Client: Which surface of the target does this minibinder cover?

Consultant: A mostly helical face of a plasmid stabilization protein, where exposed tyrosines and aliphatic side chains lie beside several acidic residues. Every structure and outcome here is computed, not measured.

Client: The target is: MIIEYLEAALSDLDNITDYYYITFGIDSAQKIYEQIRETVSRLERFPNSGTPSKDRLLKLLGYKEIYSGRFVIVYRADEGEGKVFINHIADTQTDYPNLFK

The starting binder is: SAEFDRILATLEANGNDVVVAVAKKGFKKLNPGERKNFLFMLDQVALVGGDRDRVLRKLKRFSAFLAARKGDPNKDKVKEIIDEMIAAIEKQ

Structure prediction before any mutation:
């Protein structure tokens, strides 16, 4: 299936890489970026490998979660379109309870 | 390299032809450390797709980060290439 990052997920990724770049430097930002991209890339072949979302409404809508270290990736596979939509990427240690607020 | 070629293919598919042209010219001038930093940034540019304003915003953000970060020995040439991309897009 083809991976498509939605606008909200792109913004999340910008915020994450910006934080690591500013706080720890470019090598750390590159490392976390590559880690997240690698985790997401697995959904091309294994779109159903995630766990159903912990939010009841999102679970009913078919959203799933996979983890890249401390980050959760919230996505939905659409077999009709042959796409995996990446909706959000959140740091589970700082903002996980507010993922969709 | 295989990574560079993959990123260029995505940029081409997005219609980012100006970014591709500047990247090809600039990449040849970079040493391995500079190339690593450049590919990290260029992959993110490819990821935002073909929207001119999104691409421009991402490039300007990288230019500002490179200007603000002292102590990165690989920043000057990468910033020059990023700034060339910005200038080329703004001429369109």
């Amino acid at each position: 299936m083809i991976i498509e990052y939605l606008e909200a997920a792109l913004s999340d990724l910008d915020n994450i890489t910006d934080y690591y770049y500013i706080t720890f430097g470019i090598d750390s930002a590159q490392k976390i970026y590559e880690q997240i991209r690698e985790t997401v890339s697995r959904l091309e072949r294994f779109p159903n490998s995630g766990t159903p979302s912990k939010d009841r409404l999102l679970k009913l809508l078919g959203y799933k979660e996979i983890y890249s270290g401390r980050f959760v990736i919230v996505y939905r596979a659409d077999e009709g379109e042959g796409k995996v939509f990446i909706n959000h990427i959140a740091d589970t240690q700082t903002d996980y309870p507010n993922l969709f607020k | 390299s295989a990574e560079f070629d993959r990123i260029l293919a995505t940029l081409e598919a997005n219609g980012n032809d100006v970014v591709v042209a500047v990247a090809k010219k600039g990449f040849k001038k970079l040493n391995p450390g500079e190339r690593k930093n450049f590919l990290f940034m260029l992959d993110q540019v490819a990821l935002v797709g073909g929207d001119r304003d999104r691409v421009l915003r991402k490039l300007k953000r990288f230019s500002a980060f490179l200007a603000a970060r002292k102590g990165d020995p690989n920043k000057d040439k990468v910033k020059e290439i990023i700034d060339e991309m910005i200038a080329a897009i703004e001429k369109q």

The first trial changes D to L at position 43 and R to K at 54. Does it bind better or worse?

Consultant: Far worse, as predicted. D43, on the binder's third helix, hydrogen-bonds to target Y33 and pairs with target R37. R54, on the fourth, pairs with target E7. Leucine cannot make those polar bonds, but the variant has no reliable placement to apportion blame.

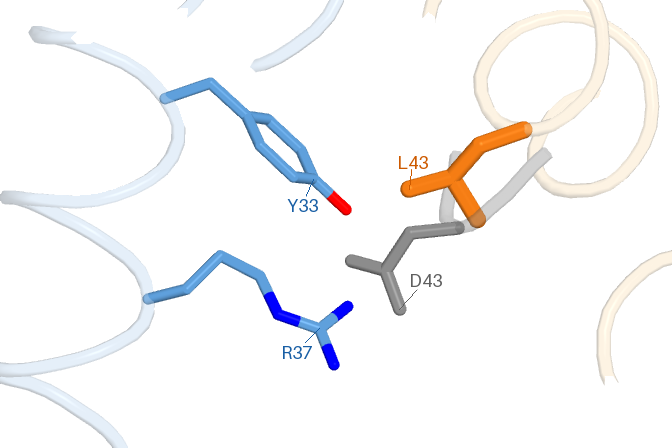
D to L at 43 near target Y33 and R37, with the old side chain gray, the new orange and the target's residues blue. In every panel, a dashed line is a polar contact in that particular model; a bond that most other predictions lack is treated as absent in the text.

Client: Would K to L at 36, D to R at 43, L to M at 47 and R to M at 54 compromise the hold?

Consultant: Yes, severely in the prediction, with no settled pose. The partners of target R37 and E7 disappear, and the new arginine may repel R37.

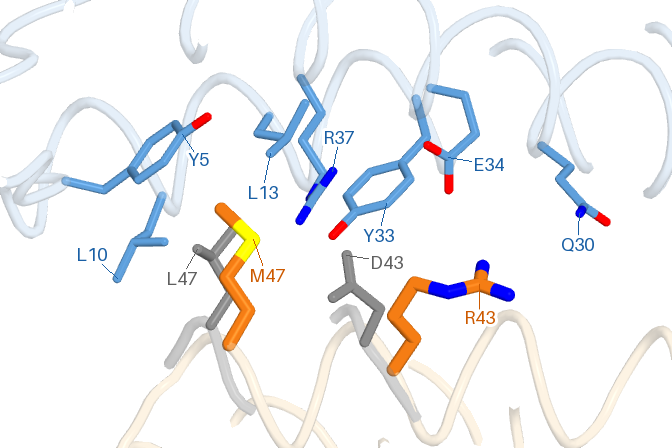
L to M at 47 and D to R at 43 near target Y5, L10, Y33 and R37.

Client: Verdict on F to Q at 40?

Consultant: Predicted to be highly detrimental. The ring rests against target I26, A29, Q30 and Y33. Glutamine keeps only Q30 and adds a hydrogen bond to target E34, apparently a poor trade for hydrophobic packing.

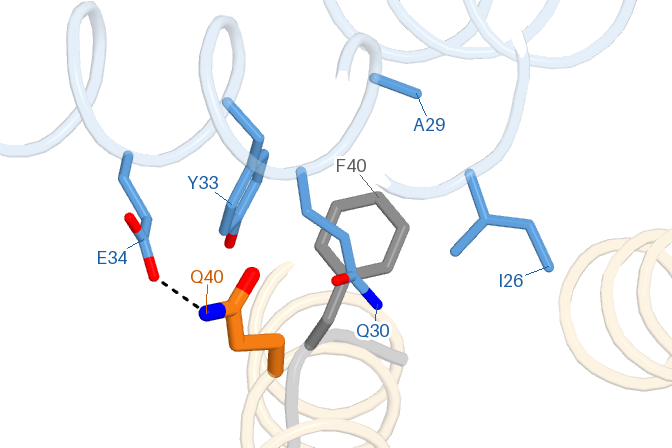
F to Q at 40 near target I26, A29, Q30, Y33 and E34.

Client: Stronger or weaker with R to A at 6, D to F at 43, L to Y at 47 and R to K at 61?

Consultant: Much weaker, as modelled, and its position is uncertain. Removing binder R6's charge near target R37 might help, but D43's bonds vanish, and tyrosine may crowd leucine's spot against target Y5 and L10.

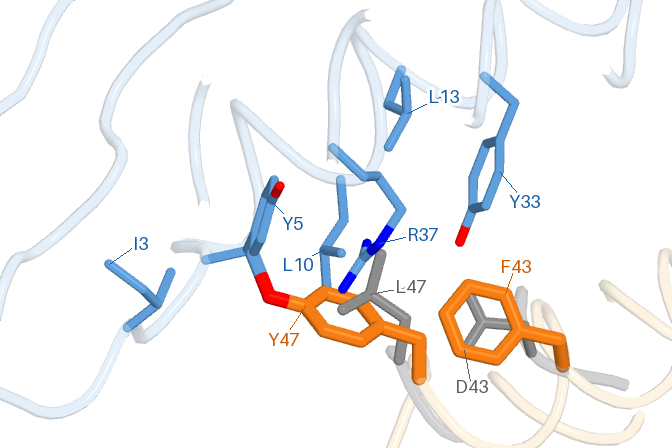
L to Y at 47 and D to F at 43 near target Y5, L10, Y33 and R37.

Client: Would it bind better or worse after Q to I at 44 and F to A at 65?

Consultant: Better, by prediction, making this the best design so far. Isoleucine keeps the contact with target Y33 and adds T17. Alanine loses target D18 but still touches Y21 and I22, while binder M41 now meets Y21. Either change could be responsible.

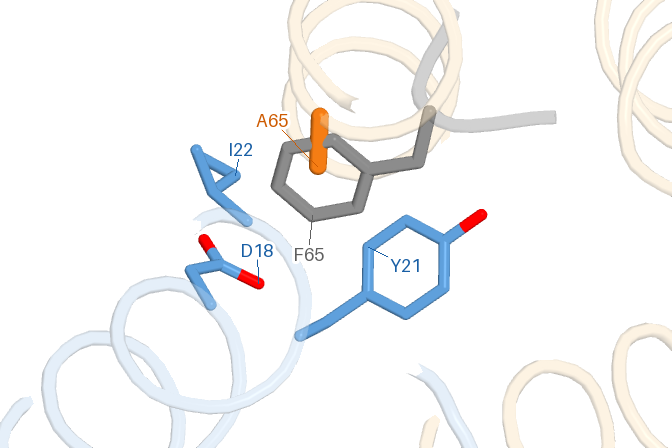
F to A at 65 near target D18, Y21 and I22.

Client: On that design, does N to I at 37 make it attach better?

Consultant: Yes, it is predicted to attach better, and the change carries forward. Asparagine hydrogen-bonds to target Y21 and touches I26, whereas isoleucine packs against both. This patch seems to reward nonpolar contact over that bond.

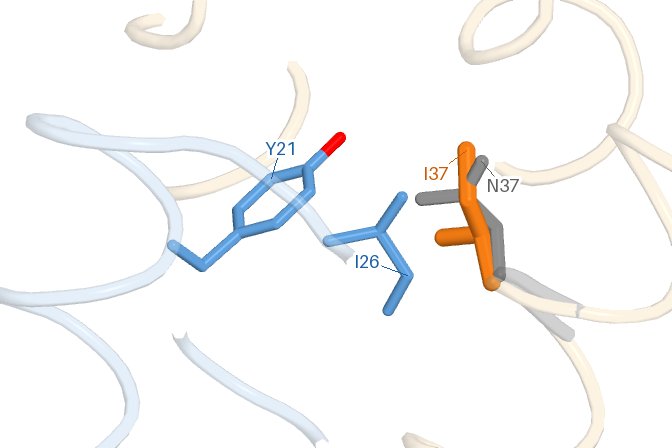
N to I at 37 near target Y21 and I26.

Client: Suppose I order F to V at 40, D to T at 43, R to G at 57 and A to F at 65. Better or worse?

Consultant: Worse; predicted binding drops sharply, leaving no dependable pose. Threonine cannot replace the salt bridge to target R37, valine offers less surface, and glycine may loosen the binder's fourth helix.

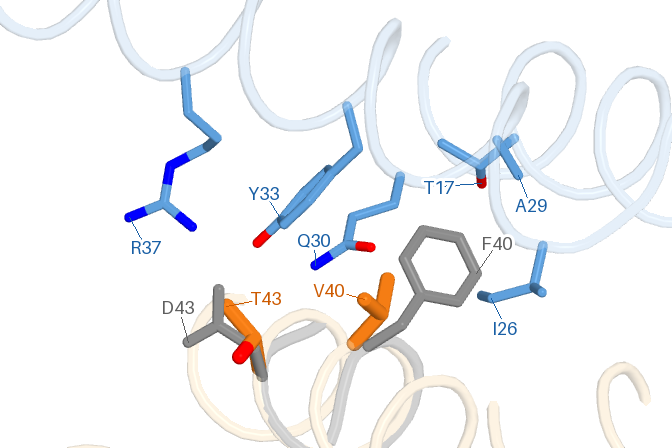
F to V at 40 and D to T at 43, overlaid on the earlier pose near target I26, Y33 and R37.

Client: Would A to T at 65 compromise the hold?

Consultant: Unlikely; the computed hold is about the same, so alanine stays. Threonine adds a hydrogen bond to target D18 and packing with D18 and Y21. Perhaps offsetting that, binder K58 loses target D18 and binder I44 loses target T17.

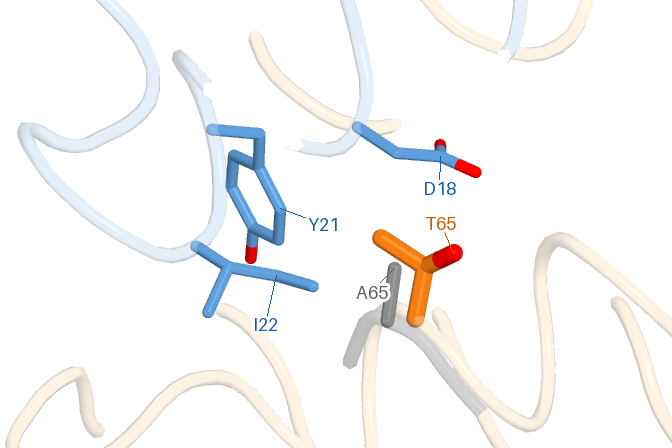
A to T at 65 near target D18, Y21 and I22.

Client: Verdict on M to Q at 41, I to G at 44, L to R at 66 and D to A at 72?

Consultant: Very detrimental, by prediction. Binder positions 37, 41 and 66 largely let go of target Y21. Glycine makes a backbone hydrogen bond to target Y33 but gives up packing there and on T17. Lost hydrophobic cover is a plausible cause.

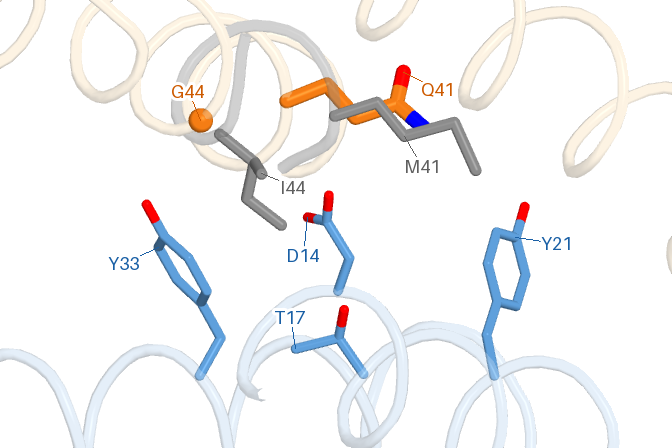
I to G at 44 and M to Q at 41 near target T17, Y21 and Y33.

Client: Stronger or weaker with M to F at 41 and A to T at 65?

Consultant: Neither; predicted binding is comparable, so the pair is set aside. Phenylalanine lies against target Y21 as methionine does, and threonine again bonds to target D18, with the same losses elsewhere.

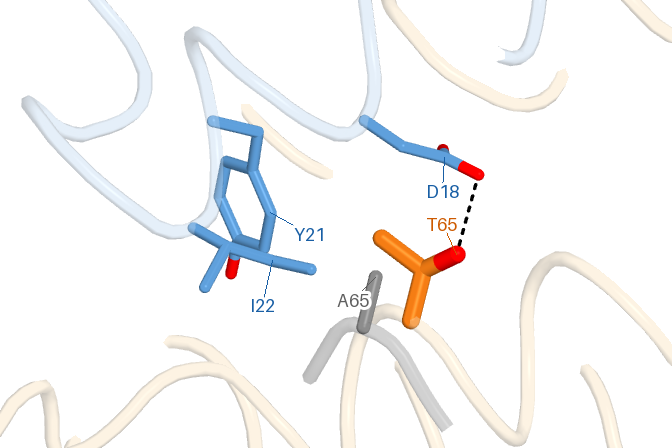
A to T at 65 near target D18, Y21 and I22.

Client: Better or worse after D to Y at 43, I to Q at 44, K to Y at 58 and R to H at 61?

Consultant: Far worse in the model, with no clear docking. Binder K58 and R61 supply positive charge to target D14 and D18. Removing them along with D43 probably costs salt bridges on both contact helices.

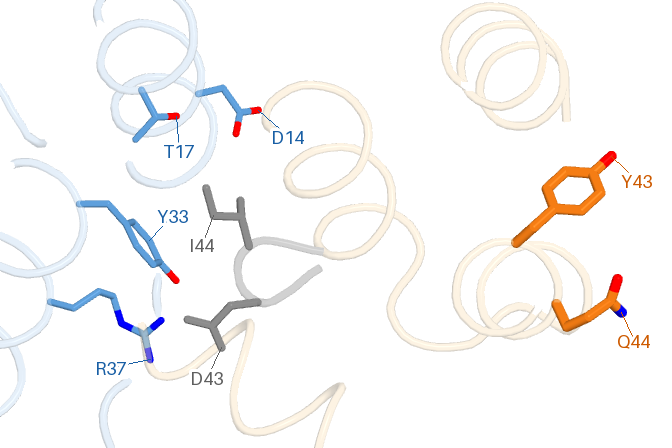
D to Y at 43 and I to Q at 44, overlaid on the earlier pose near target T17, Y33 and R37.

Client: Does it attach better with M to F at 41, I to Q at 44, F to V at 62 and A to T at 65?

Consultant: Yes, it is expected to, and this becomes the best design so far. Glutamine hydrogen-bonds to target T17 and threonine to target D18, while phenylalanine covers target Y21. Since the changes at 41 and 65 are neutral together, adding those at 44 and 62 makes the difference. Valine has no stable target contact, so its role is unexplained.

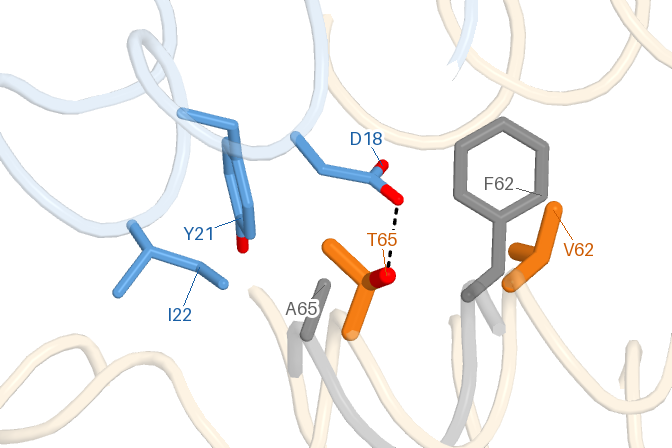
A to T at 65 and F to V at 62 near target D18, Y21 and I22.

Client: If I order F to V at 40 and K to D at 58 on that design, is it better or worse?

Consultant: Neither; it is predicted to be about the same, and the changes are not kept. Valine covers less but still touches target I26, Q30 and Y33. Aspartate puts a like charge beside target D14, though binder Q44 and R61 form new bonds to D14, possibly compensating.

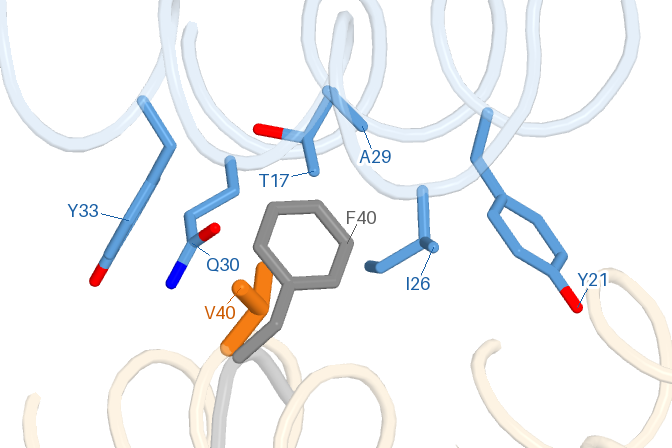
F to V at 40 near target I26, A29, Q30 and Y33.

Client: Would E to G at 3, Q to E at 44, R to E at 61 and A to S at 68 compromise the hold?

Consultant: Yes, the predicted loss is large, and no convincing pose emerges. Binder R61's salt bridge to target D18 goes, and the new glutamates may be repelled by target D14 and D18.

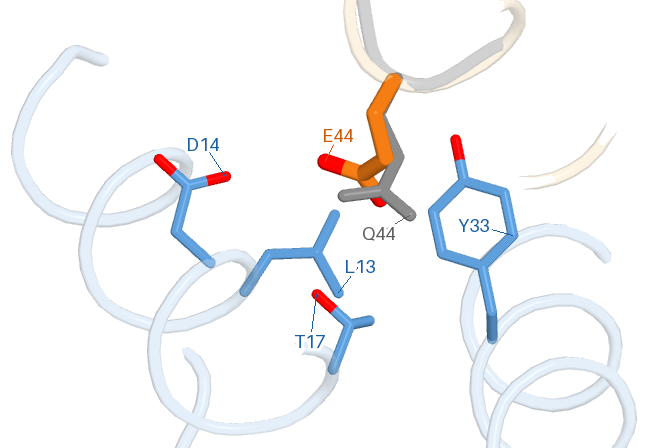
Q to E at 44, overlaid on the earlier pose near target D14, T17 and Y33.

Client: Verdict on A to S at 2, Q to M at 44, L to E at 47 and T to V at 65?

Consultant: Strongly detrimental, as computed. Glutamate pairs with target R37 but abandons leucine's packing on target Y5 and L10. Hydrogen bonds to target T17, D18 and Y33 also go, so the cost may be shared.

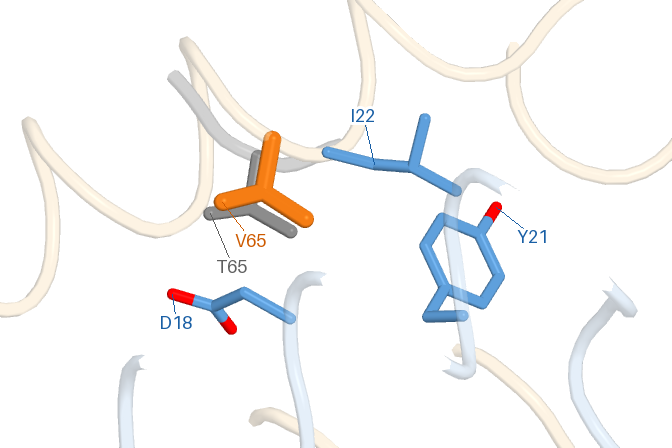
T to V at 65 near target D18, Y21 and I22.

Client: Stronger or weaker with D to Y at 43 alone?

Consultant: Much weaker, by prediction. Tyrosine still leans on target Y33 but loses the hydrogen bond to it and the salt bridge to target R37. Packing apparently cannot replace those bonds.

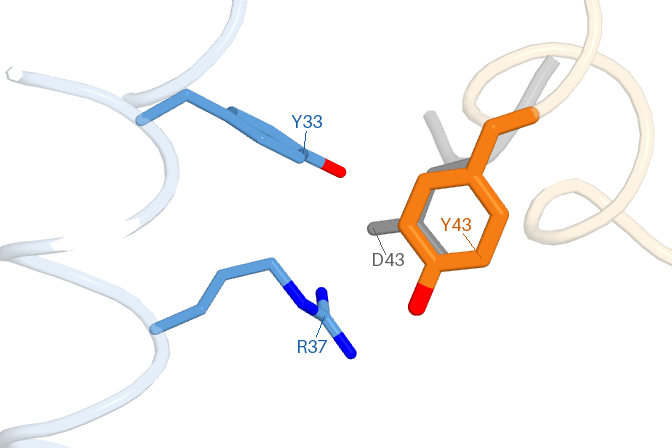
D to Y at 43 near target Y33 and R37.

Client: Which design is best overall?

Consultant: The one with N to I at 37, M to F at 41, F to V at 62 and F to T at 65, predicted to bind far better than the start: SAEFDRILATLEANGNDVVVAVAKKGFKKLNPGERKIFLFFLDQVALVGGDRDRVLRKLKRVSATLAARKGDPNKDKVKEIIDEMIAAIEKQ

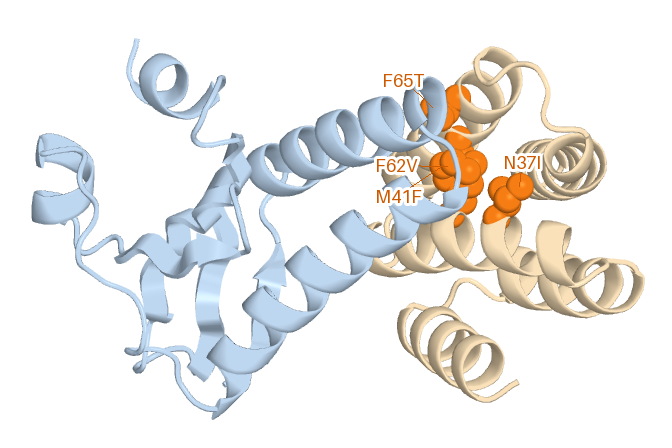
The final complex, with the target pale blue, the binder pale orange and side chains differing from the start as orange spheres.

Client: What does this target want from a binder?

Consultant: The predictions favor aspartate at 43 for target Y33 and R37, with hydrophobic side chains along the same helix: isoleucine at 37 and phenylalanine or methionine at 41 for target Y21, phenylalanine at 40 for target I26 and Y33, and leucine at 47 for target Y5 and L10. Valine at 40 is tolerated in one combination.

Less certainly, they favor glutamine at 44 and threonine at 65 for target T17 and D18, and positive charges at 54 and 61 for target E7 and D18; lysine at 58 seems more dispensable. They disfavor replacing D43, putting polar glutamine at 40 and, judging from combined changes, uncovering target Y21 or placing acids at 44, 47 or 61.